Mutating a nanobody against a SAV-6107-like HEPN domain protein

Target, a SAV-6107-like HEPN domain-containing protein from unclassified Candidatus Rokubacteria: MRDRLRVVDRSLKDATVTAISDDLRFQTAYEAALQLATIVLAAAGYRSTAQRGHHWVAFEALAEILGPDHREVADYLQQAKDKRHRSHYDAVGEIAESEVKELVVEVRKLKSTVLGWLRQRYPRLAP

Starting nanobody, numbered sequentially along the chain: QVQLQESGGGLVQPGGSLRLSCAASGTVFSINVMGWYRQAPGKERELVASISHDGGALYAESVEGRFTISRDNVKNTLYLQMNSLKPEDTAMYYCRDIRTQSWGQGTQVTVSS

Structures and binding changes alike come from a model's prediction of each variant's interface, not from measurement.

1. G56→F + Q101→D. In CDR2, G56 grazes target G53, H54 and V57, while Q101 in CDR3 hydrogen-bonds to target R71. Predicted binding is sharply reduced, and the starting design remains the current lead. No reliable pose emerges. The ring may not fit where glycine sat, or the shorter aspartate may lose the R71 contact.

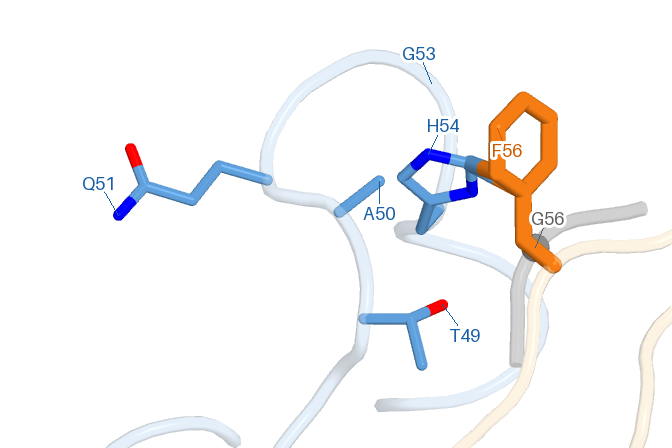
G56→F beside target T49, G53 and H54, with the old side chain gray, the new one orange and target residues blue. Here and below, any dashes link polar atoms that lie close in one sampled model; a bond that most other predictions lack is treated as absent in the text.

2. S50→W + H53→P. Both lie in CDR2, where S50 brushes target V57 and H53 rests on target W56. Predicted binding is essentially unchanged, and neither mutation is kept. The tryptophan reaches target E60, A61 and E64, but the proline makes no lasting contact and binder L58 loses some packing. Gains and losses may cancel.

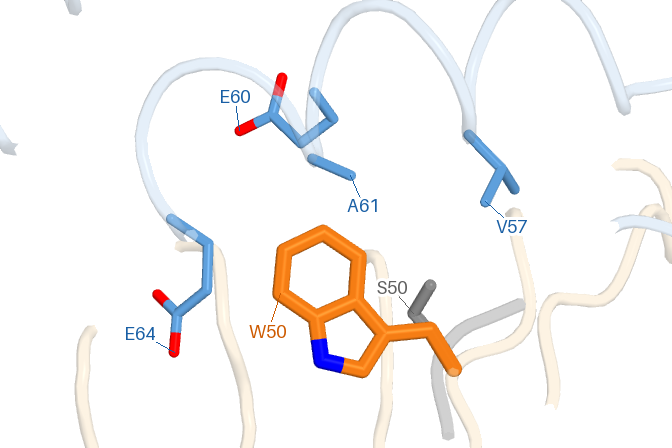
S50→W with target V57, E60, A61 and E64.

3. V33→T. This CDR1 valine lies against target W56 and E60. The variant ranks about level with the current lead and is set aside. Threonine keeps only the E60 contact, while binder I98 picks up target E64. Its valine-like shape probably makes it easy to accommodate.

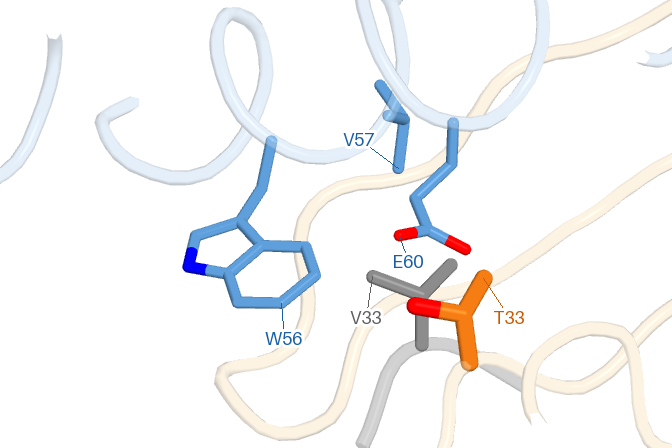
V33→T near target W56, V57 and E60.

4. G55→H. G55 in CDR2 has no persistent contact with the target. Computed binding hardly moves, so glycine stays. The histidine only skims target Q51 and R52, and a new backbone hydrogen bond between binder G56 and target R52 brings no evident benefit.

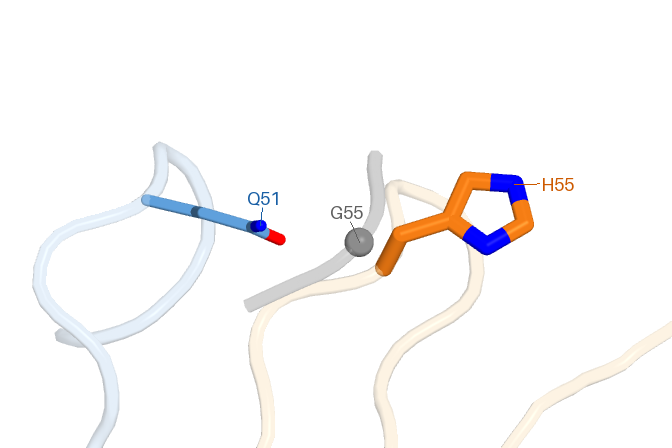
G55→H next to target Q51.

5. G55→F + G56→K. Of these CDR2 glycines, only G56 touches the target, lightly. Predicted binding is far weaker, and both mutations are dropped. The complex cannot be placed with confidence. As in trial 1, G56 gains a large side chain, suggesting a need for glycine's size or flexibility, though neither trial isolates it.

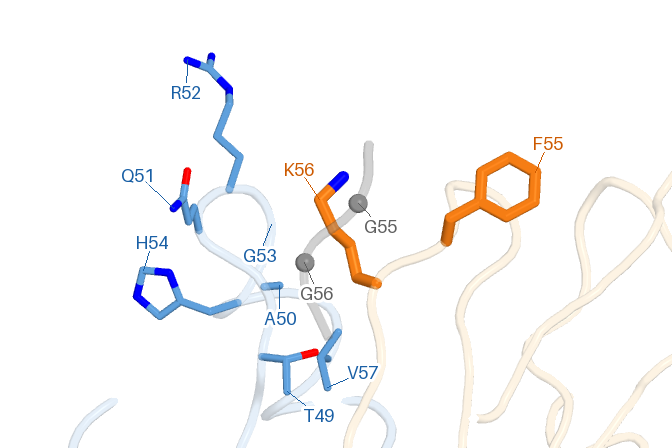
G55→F + G56→K alongside target T49 through H54 and V57.

6. I98→F. I98 in CDR3 makes only glancing contact with target E60, E64 and R71. Predicted binding is improved, and this variant becomes the current lead. F98 settles against target E60 and E64, with a backbone hydrogen bond to R71, and binder R96 adds packing on target E64. The broad ring probably covers the glutamates' carbon stems better than isoleucine does.

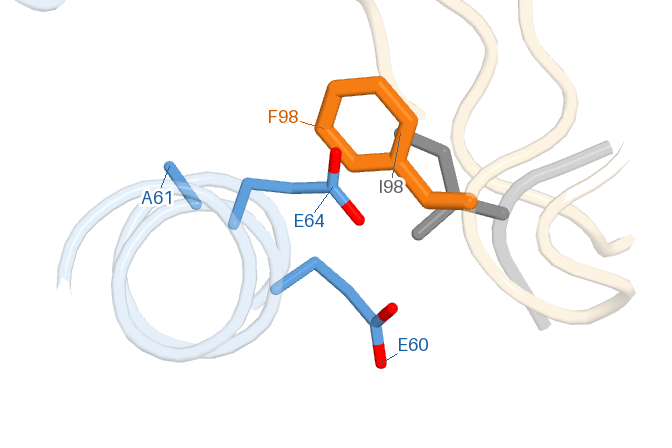
I98→F with target E60, A61 and E64.

7. L58→F. This CDR2 leucine nestles among target L41, Y46, R47, S48 and V57. Computed binding goes down steeply, and the mutation is discarded. There is no dependable pose to inspect, but a rigid ring may be too bulky for this enclosed site.

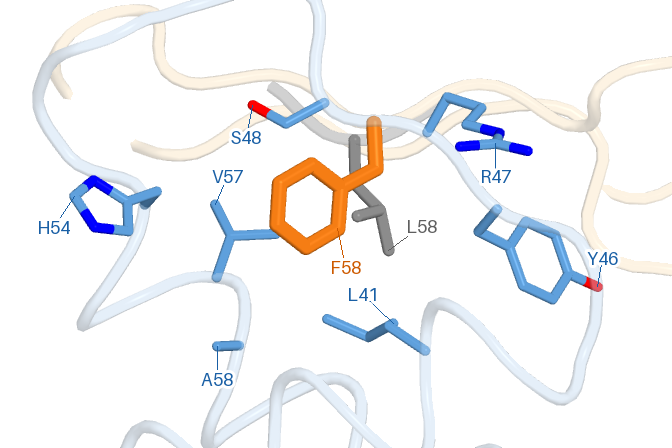
L58→F among target L41, Y46, R47, S48 and V57.

8. V33→T + Y59→N. V33 contacts target W56 and E60, and Y59 in CDR2 pairs its backbone with that of target R47. The pair is predicted to boost binding, and both mutations are carried forward. T33 retains target E60, while N59 preserves the backbone bond and touches target T49. Binder S52 gains target V57 as L58 loses target Y46 and R47. Since V33→T alone was neutral on the starting design, Y59→N is the likelier contributor.

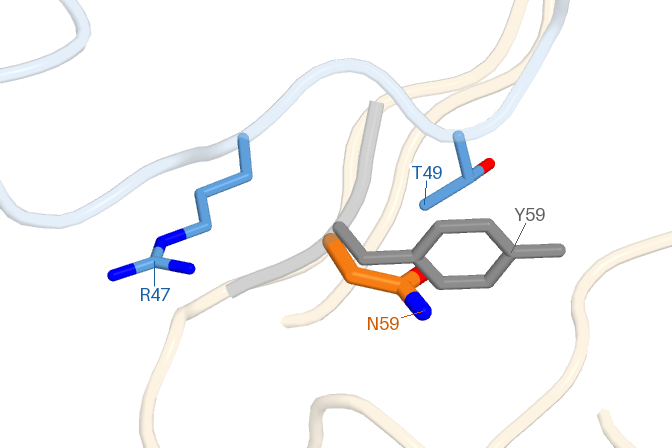
Y59→N beside target R47 and T49.

9. I31→R + L58→T. I31 in CDR1 has no stable partner on the target, whereas L58 meets target L41, S48 and V57. Predicted binding is stronger, and the current lead takes both mutations. R31 also stays out of steady contact. T58 holds target S48 and V57 but gives up L41, and binder N59 loses target T49. These contacts do not explain the gain, and neither mutation can be credited alone.

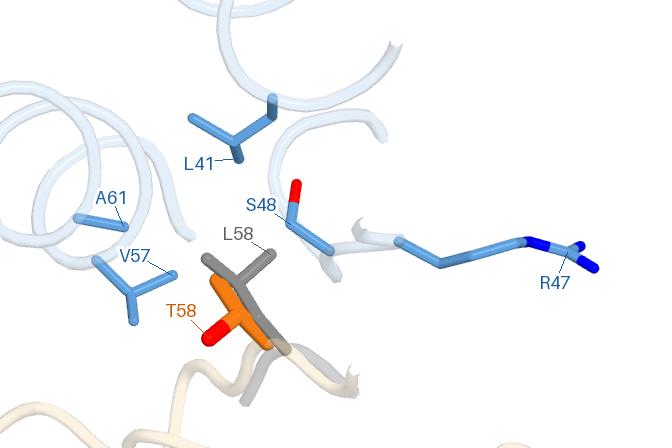
L58→T with target L41, S48 and V57.

10. S52→I. S52 in CDR2 sits against target W56 and V57. The variant ranks far lower, so serine stays. No trustworthy pose results. A larger, branched side chain plausibly crowds the target helix here.

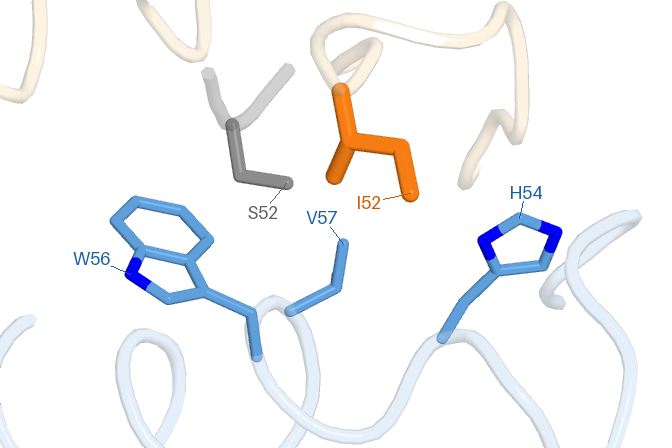
S52→I near target H54, W56 and V57.

11. T58→D + F98→L. T58 touches target S48 and V57, and F98 covers target E60 and E64. Predicted binding is greatly reduced, and the current lead stands. The modelled placement is uncertain. Burying a charge near target V57 could be costly, as could losing the ring at binder position 98.

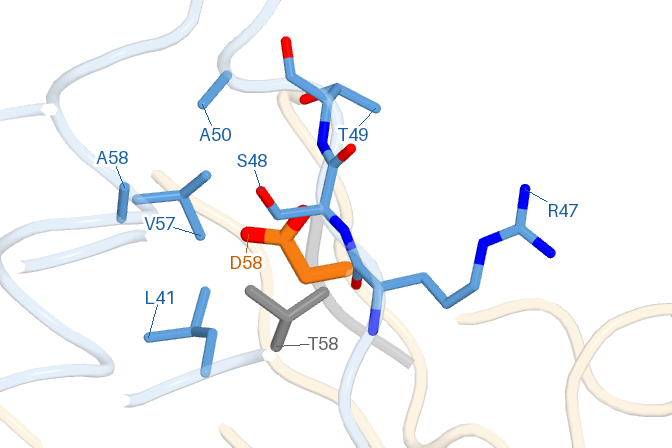
T58→D laid onto the earlier design's pose, with target L41, S48 and V57.

12. N59→V. N59 shares a backbone hydrogen bond with target R47. Predicted binding is about the same, and asparagine is retained. Valine makes the same bond, which probably explains the tolerance, since this pairing uses no side-chain atoms.

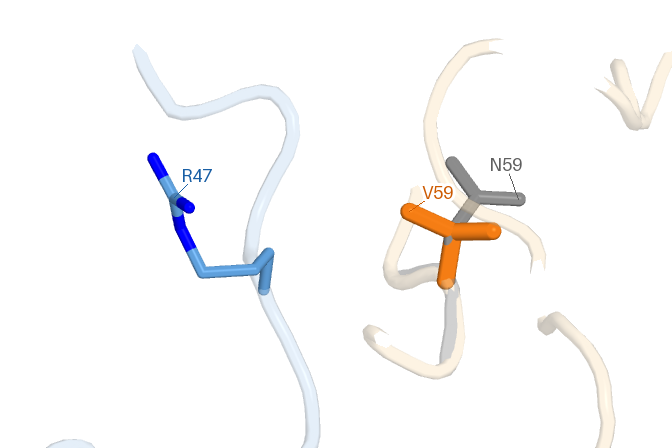
N59→V next to target R47.

13. R96→Y. R96 in CDR3 lies against target E64 and forms a salt bridge with it. The mutation is predicted to diminish binding severely and is not kept. Although no reliable pose is available, the likely cause is the loss of the positive charge facing this acidic patch.

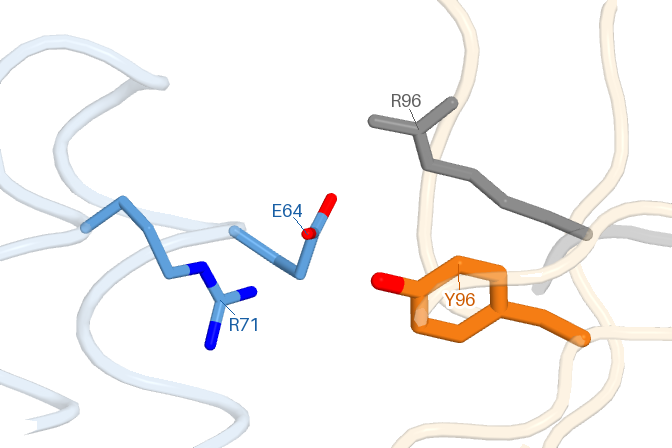
R96→Y with target E64 and R71.

14. T58→L + F98→W. T58 rests on target S48 and V57, and F98 on target E60 and E64. Computed binding goes down, leaving the current lead in place. Leucine regains target L41 and tryptophan adds A61, but binder A57 loses a hydrogen bond to target T49, and binder S52 and R96 lose some packing. The extra bulk may displace neighbouring contacts, though either mutation could be responsible.

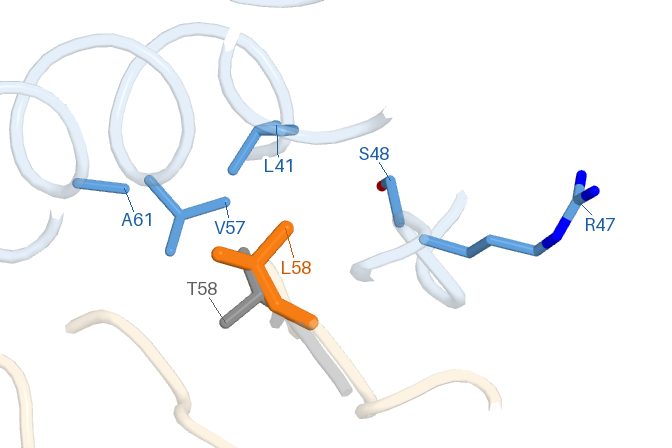
T58→L among target L41, S48 and V57.

15. N59→W. N59 holds target R47 through the backbone alone. Computed binding goes up, and W59 joins the current lead. It keeps that bond and spreads across target R47, S48 and T49. The binder's own E64 gains a salt bridge to target R47, while S52 loses target W56. Since tyrosine showed no advantage here, the benefit probably reflects tryptophan's wider coverage of the strand more than aromatic character.

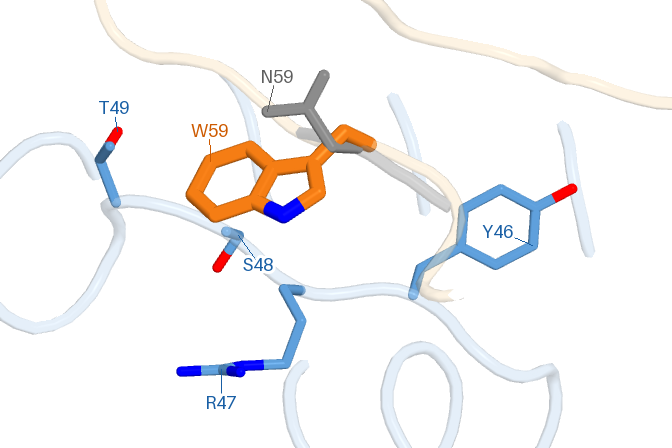
N59→W along target Y46, R47, S48 and T49.

16. T33→S + R99→K. T33 contacts target E60, and R99 in CDR3 forms a salt bridge with target D75 while lying near the like-charged R71. Predicted binding is much weaker, and neither mutation is adopted. S33 shifts to target W56, and K99 finds no steady partner. Losing the D75 bridge is a plausible cause, but the missing methyl at position 33 may also matter.

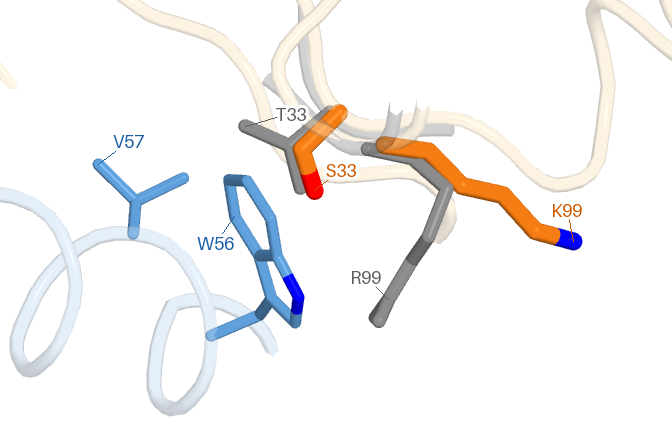
T33→S + R99→K, with the old binder laid onto the new pose and target W56 and V57 drawn.

17. D54→K + F98→A. D54 in CDR2 grazes target H54 and W56, while F98 lies over target E60 and E64. The variant ranks much lower and is dropped. K54 merely brushes target R52, A98 scarcely reaches the glutamates, and binder T58 slips off target S48 and V57. Removing the ring probably hurts, consistent with trial 6, although the charge reversal is not tested separately.

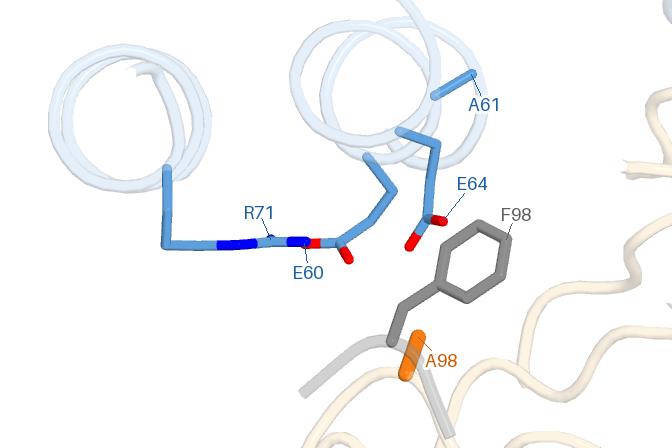
F98→A with target E60, A61, E64 and R71.

The best design is the one from trial 15. It carries I31→R + V33→T + L58→T + Y59→W + I98→F, and its predicted binding is far stronger than that of the starting nanobody, with a confidently modelled interface.

Final sequence: QVQLQESGGGLVQPGGSLRLSCAASGTVFSRNTMGWYRQAPGKERELVASISHDGGATWAESVEGRFTISRDNVKNTLYLQMNSLKPEDTAMYYCRDFRTQSWGQGTQVTVSS

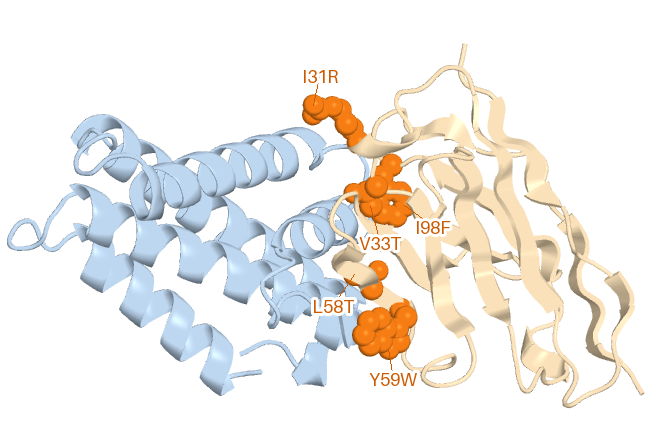
The whole final complex, with the target pale blue, the binder pale orange and side chains that differ from the start as orange spheres.

The predictions favor a binder that engages two surfaces. Along target G45 to T49, binder positions 47, 57, 59 and 61 supply backbone hydrogen bonds, and binder E64 pairs with target R47. Position 59 accepts varied side chains and does best with a broad tryptophan. Position 58 suits a modest, uncharged residue such as threonine or leucine.

On the target's helices, the predictions favor phenylalanine at binder position 98 over target E60 and E64, and arginine at 96 against target E64, which also takes a hydrogen bond from binder Y37. Arginine at 99, facing target D75, is probably worth keeping, and position 33 takes valine or threonine. The clearest changes to avoid are added bulk at 52, a ring at 58 and loss of the arginine at 96. Paired mutations also caution, less firmly, against large residues at 56, a negative charge at 58 and a smaller side chain at 98.